An isoleucine sits in the middle of this binding site, on a helix that continues into a pair of arginines. The target is a response regulator from an unclassified Tardiphaga, possibly just one domain of it.

Target sequence: MFANGSPEKSSVARPGHLEDNDAPRLLVIDDIKVHRMIICRIAERAGLNPVEADGCAAVISVLSVASYCGATLDLSLGERAGTEVLSELARYDFRAPIIIISGSDPRTAEEARQMGIALGLDMREPVPKPADLASLRRRFVELRATAEIGLRS

Starting minibinder, 91 residues: SLEERLERRAKALEKKLDVAEKKVKKSEKKAKKAEGEEKEKLETLNKILRVLIKFNRGFVKAIKNGFFNEGSDEFFDILEDLIDEFLEAIS

That isoleucine is the target's I38. The binder meets it with its second and third helices, which also reach the target's R41 and R45 and the stretch from P130 to R137. All structures and outcomes here come from computation, and none from experiment. Each step makes a swap in the template, meaning the best binder design so far.

Problem: Identify the impact of E85Q on binding strength.

Solution: Predicted strength is about the same, so the template stays. On the third helix, the binder's E85 forms a salt bridge with target R41. Glutamine offers a hydrogen bond instead, which suggests that a neutral polar partner is enough here.

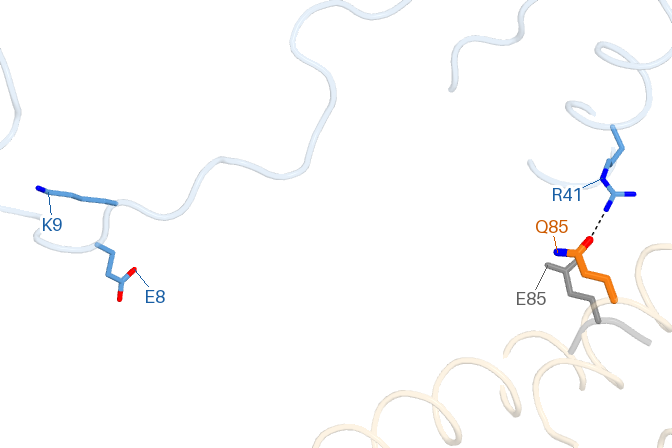
E85Q near target E8, K9 and R41, with the old side chain gray, the new one orange and target residues blue. Here and below, any dashes link polar atoms that lie close in one sampled model; the text counts only contacts that most of the models share.

Problem: True or false: the L82K variant binds less tightly than the template.

Solution: True, it is predicted to bind far less tightly. Binder L82, on the third helix, rests against target I38 and R41, whereas lysine only grazes target M37. The salt bridge from binder E85 to R41 also disappears. A positive charge probably sits badly between a hydrophobic side chain and an arginine.

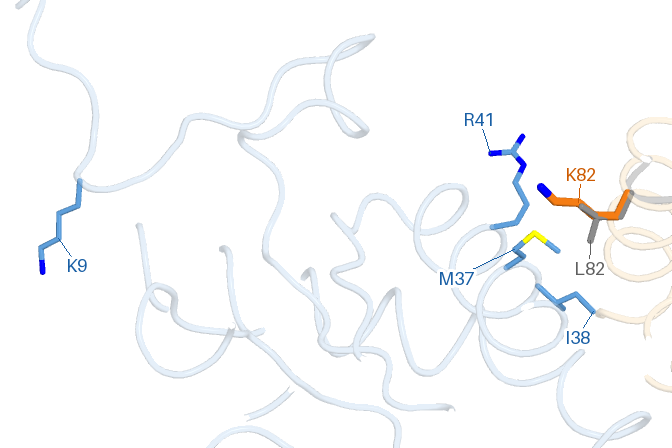
L82K with target K9, M37, I38 and R41.

Problem: Does L79W reduce the binder's affinity?

Solution: Yes, computed affinity drops sharply. The third-helix leucine touches target I38, but tryptophan reaches target L133 and A134 instead, and the binder shifts. Although binder L52 picks up I38, binder F59 leaves target A131 and binder E74 loses target R45. The large ring seems not to fit the original arrangement.

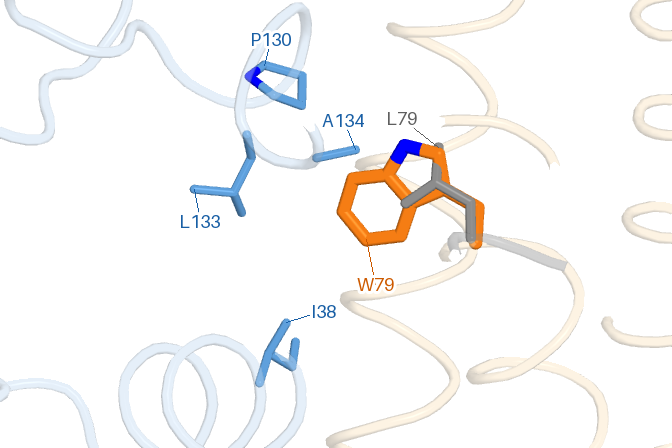
L79W with target I38, P130, L133 and A134, the old binder laid onto the new pose.

Problem: Is F75W likely to harm binding?

Solution: Yes, the predicted harm is large. Binder F75, on the third helix, nestles among target I38, I42, L133 and A134. Tryptophan keeps I38 and L133 and hydrogen-bonds to the backbone of target A131. The pose shifts, however, parting binder F55 from target P130 and L133, and binder F59 from A131. The extra bulk apparently costs more than the new contacts return.

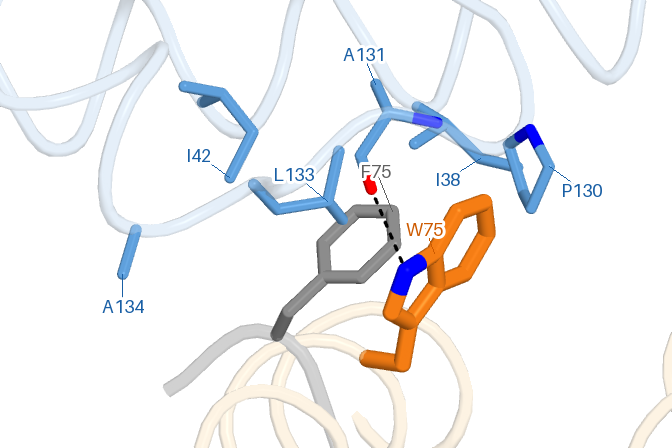
F75W among target I38, I42, P130, A131, L133 and A134.

Problem: Claim: the S72A variant is a better binder than the template. Agree or disagree?

Solution: Disagree; it is modelled as about equal and is not kept. Either side chain at this third-helix position just brushes target A134, so the serine hydroxyl seems dispensable. A new contact between binder N69 and A134 brings no clear benefit.

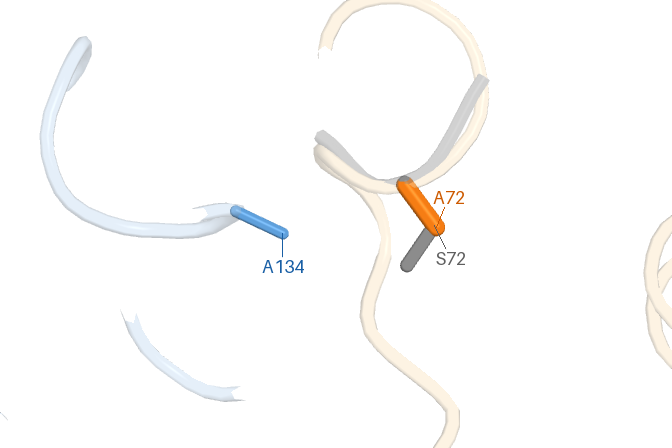
S72A beside target A134.

Problem: Identify the impact of F75L on binding strength.

Solution: Predicted strength increases, and F75L joins the template. Leucine keeps the phenylalanine's contacts with target L133 and A134 while giving up target I38 and I42. The contacts alone do not explain the gain, though a smaller hydrophobic side chain may let the helix settle more comfortably.

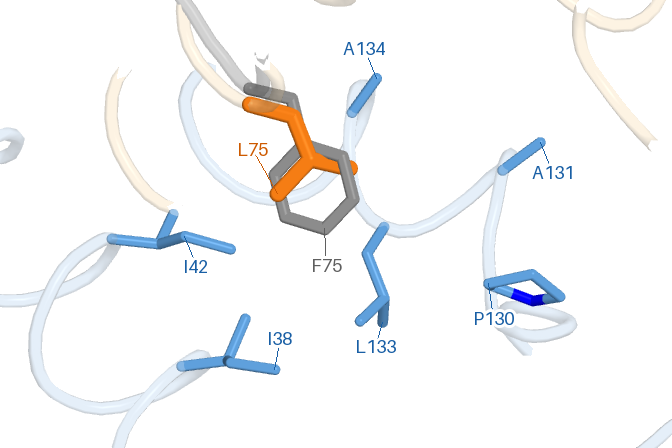
F75L among target I38, I42, P130, A131, L133 and A134.

Problem: True or false: adding E35D makes the new template bind less tightly.

Solution: False; predicted binding is roughly equal, and the template is unchanged. This position lies in a binder loop, where neither acid makes lasting contact with the target.

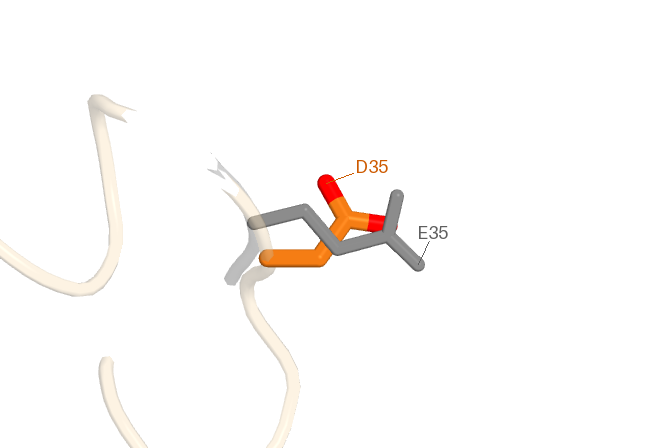
E35D, with no target residue close enough to draw.

Problem: Does I78E reduce the binder's affinity?

Solution: Yes, predicted affinity falls steeply. Binder I78, on the third helix, lies against target R41, I42 and R45. An acid might look attractive near arginines, but isoleucine probably suits their hydrocarbon stems and the nonpolar I42. The variant cannot be placed reliably on the target, so its contacts are unknown.

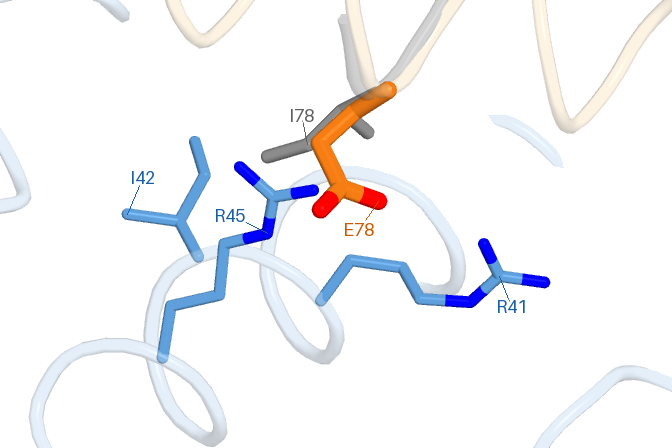
I78E with target R41, I42 and R45, the variant laid onto the earlier design's pose.

Problem: Is S72Y likely to harm binding?

Solution: Yes, it is expected to be very harmful. Where serine hardly reaches target A134, tyrosine presses against it and hydrogen-bonds to the backbone of target A131. Meanwhile binder F59 loses A131 and binder L75 loses A134. Since alanine is tolerated here, crowding is the likely cause.

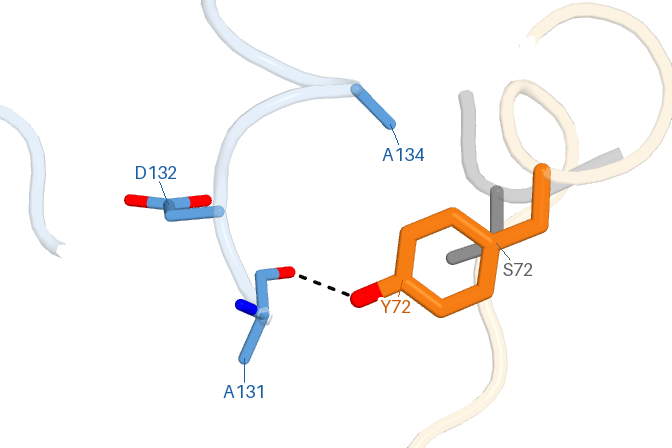
S72Y with target A131, D132 and A134.

Problem: Claim: the L75K variant binds better than the template. Agree or disagree?

Solution: Disagree; it is predicted to bind far worse. Leucine's contacts with target L133 and A134 give way to a salt bridge with target D132, and the binder adopts a different pose. The nonpolar patch presumably cannot accommodate a charge.

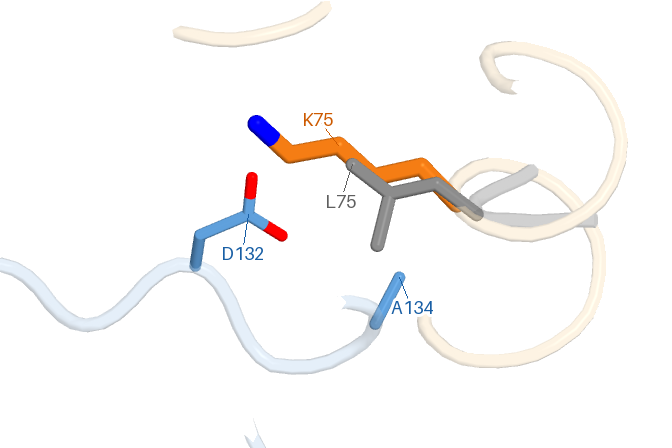
L75K with target D132 and A134, the old binder laid onto the new pose.

Problem: Identify the impact of I78D on binding strength.

Solution: Computed strength decreases greatly. Aspartate forms a salt bridge with target R137 but gives up the isoleucine's packing against target R41, I42 and R45. With both acids faring badly, this position appears to need a hydrophobic surface more than an opposite charge.

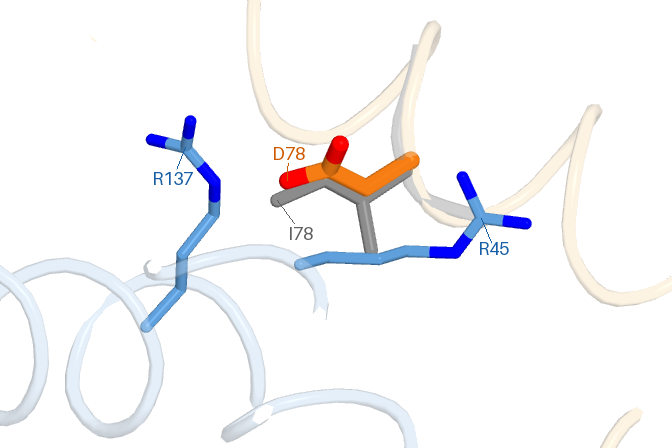
I78D with target R45 and R137, the old binder laid onto the new pose.

Problem: True or false: the A62Q variant binds less tightly than the template.

Solution: False; it is predicted to bind more tightly, and A62Q is carried forward alongside F75L. Binder A62, on the second helix, scarcely reaches target A131. Glutamine lies against target P130 and A131 and hydrogen-bonds to the A131 backbone. Its length probably closes a gap, bringing an amide to a loop whose backbone is free to pair.

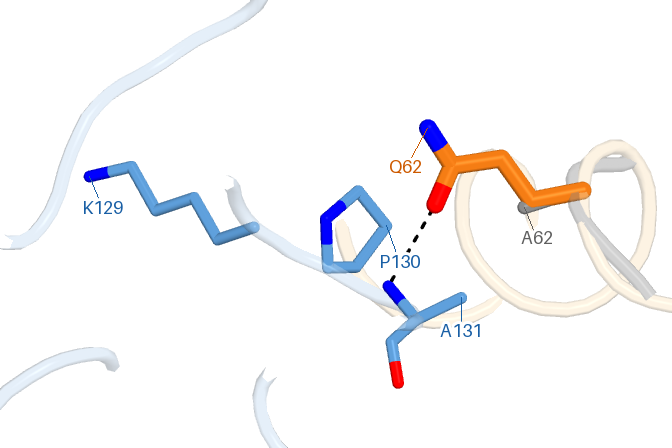
A62Q beside target K129, P130 and A131.

Problem: Does E74D reduce the binder's affinity?

Solution: No, modelled affinity seems steady, and the template keeps E74. This third-helix glutamate leans on target R45 and R137 and forms salt bridges with both. The shorter aspartate loses the packing against R137 but preserves the bridges, suggesting that charge matters more than length.

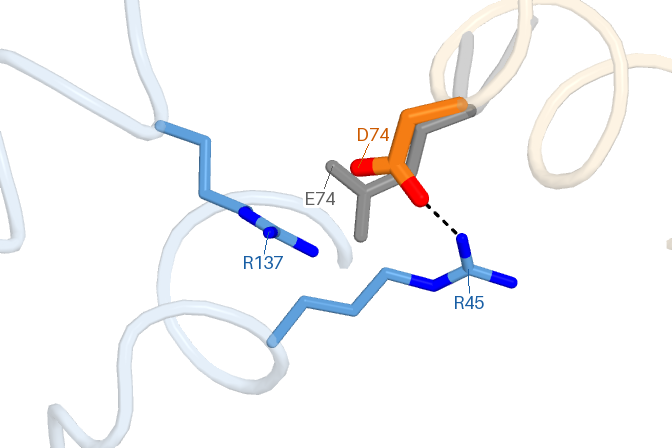
E74D with target R45 and R137.

Problem: Is F67Y likely to harm binding?

Solution: No, it is predicted to be neutral and is not adopted. From a binder loop, either ring only skims target A131, so the added hydroxyl seems to have little to do.

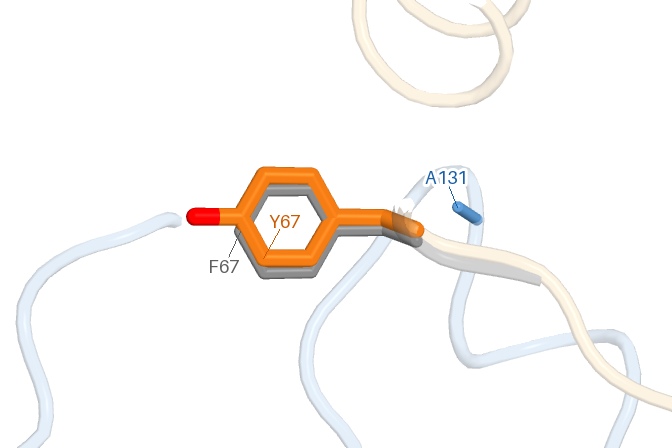
F67Y near target A131.

Problem: Claim: the L75W variant is a better binder than the template. Agree or disagree?

Solution: Disagree; its computed binding is much worse. Tryptophan keeps target L133 and trades target A134 for I38. Binder F55 and F59 both lose target P130, and F59 also loses target A131. As before, a tryptophan here seems to pry the second helix away from the target loop.

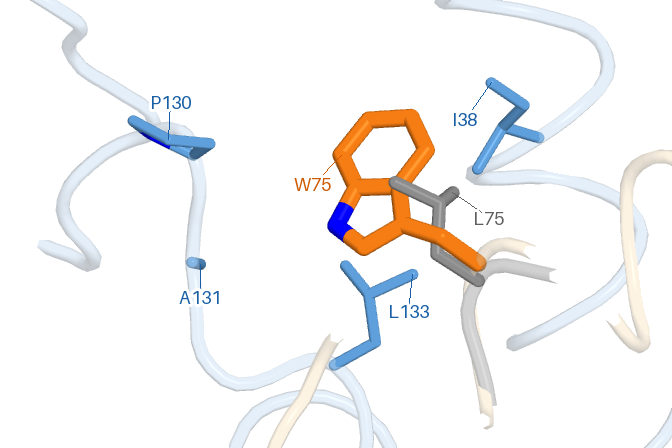
L75W with target I38, P130, A131 and L133, the old binder laid onto the new pose.

Problem: Identify the impact of V51S on binding strength.

Solution: Predicted strength is essentially unaffected, and the template stays. Binder V51, on the second helix, touches target V34, and serine does too. This contact apparently does not demand a hydrophobic side chain.

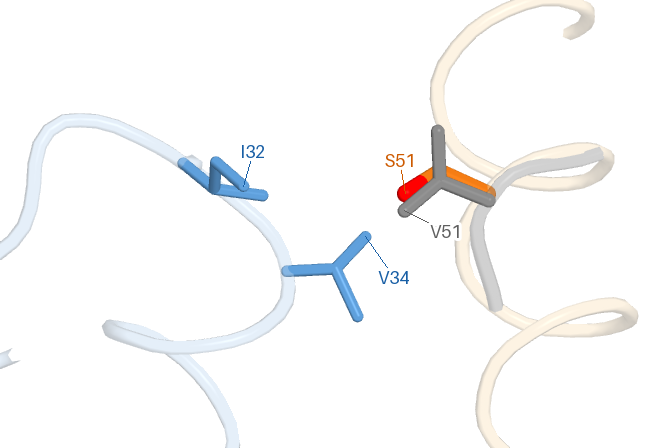
V51S near target I32 and V34.

The best design overall is F75L+A62Q, which is predicted to bind far better than the start and has a confidently modelled interface.

Final sequence: SLEERLERRAKALEKKLDVAEKKVKKSEKKAKKAEGEEKEKLETLNKILRVLIKFNRGFVKQIKNGFFNEGSDELFDILEDLIDEFLEAIS

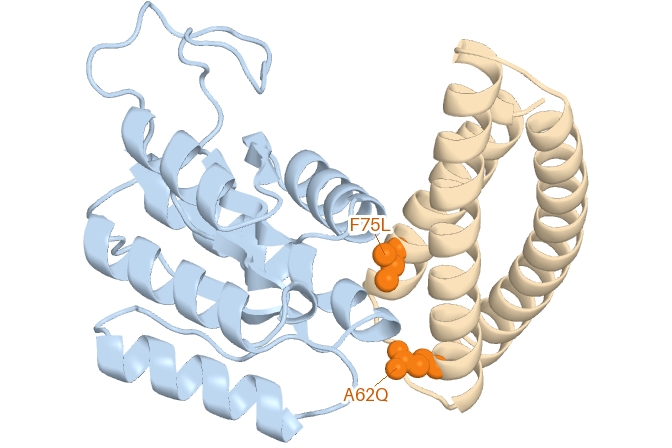
The whole final complex, with the target pale blue, the binder pale orange and the side chains of F75L+A62Q as orange spheres.

Against this target, the predictions favor a hydrophobic center of moderate-sized side chains: binder L75 against target L133 and A134, binder I78 against target I42 and its neighboring arginines, and binder L79 and L82 against target I38. They also favor holding the target's P130 and A131 with binder F55, F59 and a hydrogen-bonding glutamine at position 62.

The rim is more forgiving. Binder position 74 accepts either acid opposite target R45 and R137, position 85 accepts glutamate or glutamine opposite target R41, and position 51 accepts valine or serine. Position 72 does best when small.

The predictions argue against lysine at binder position 75 or 82, an acid at 78, tryptophan at 75 or 79, and tyrosine at 72. In these models, a new salt bridge or hydrogen bond does not make up for disturbing the central packing.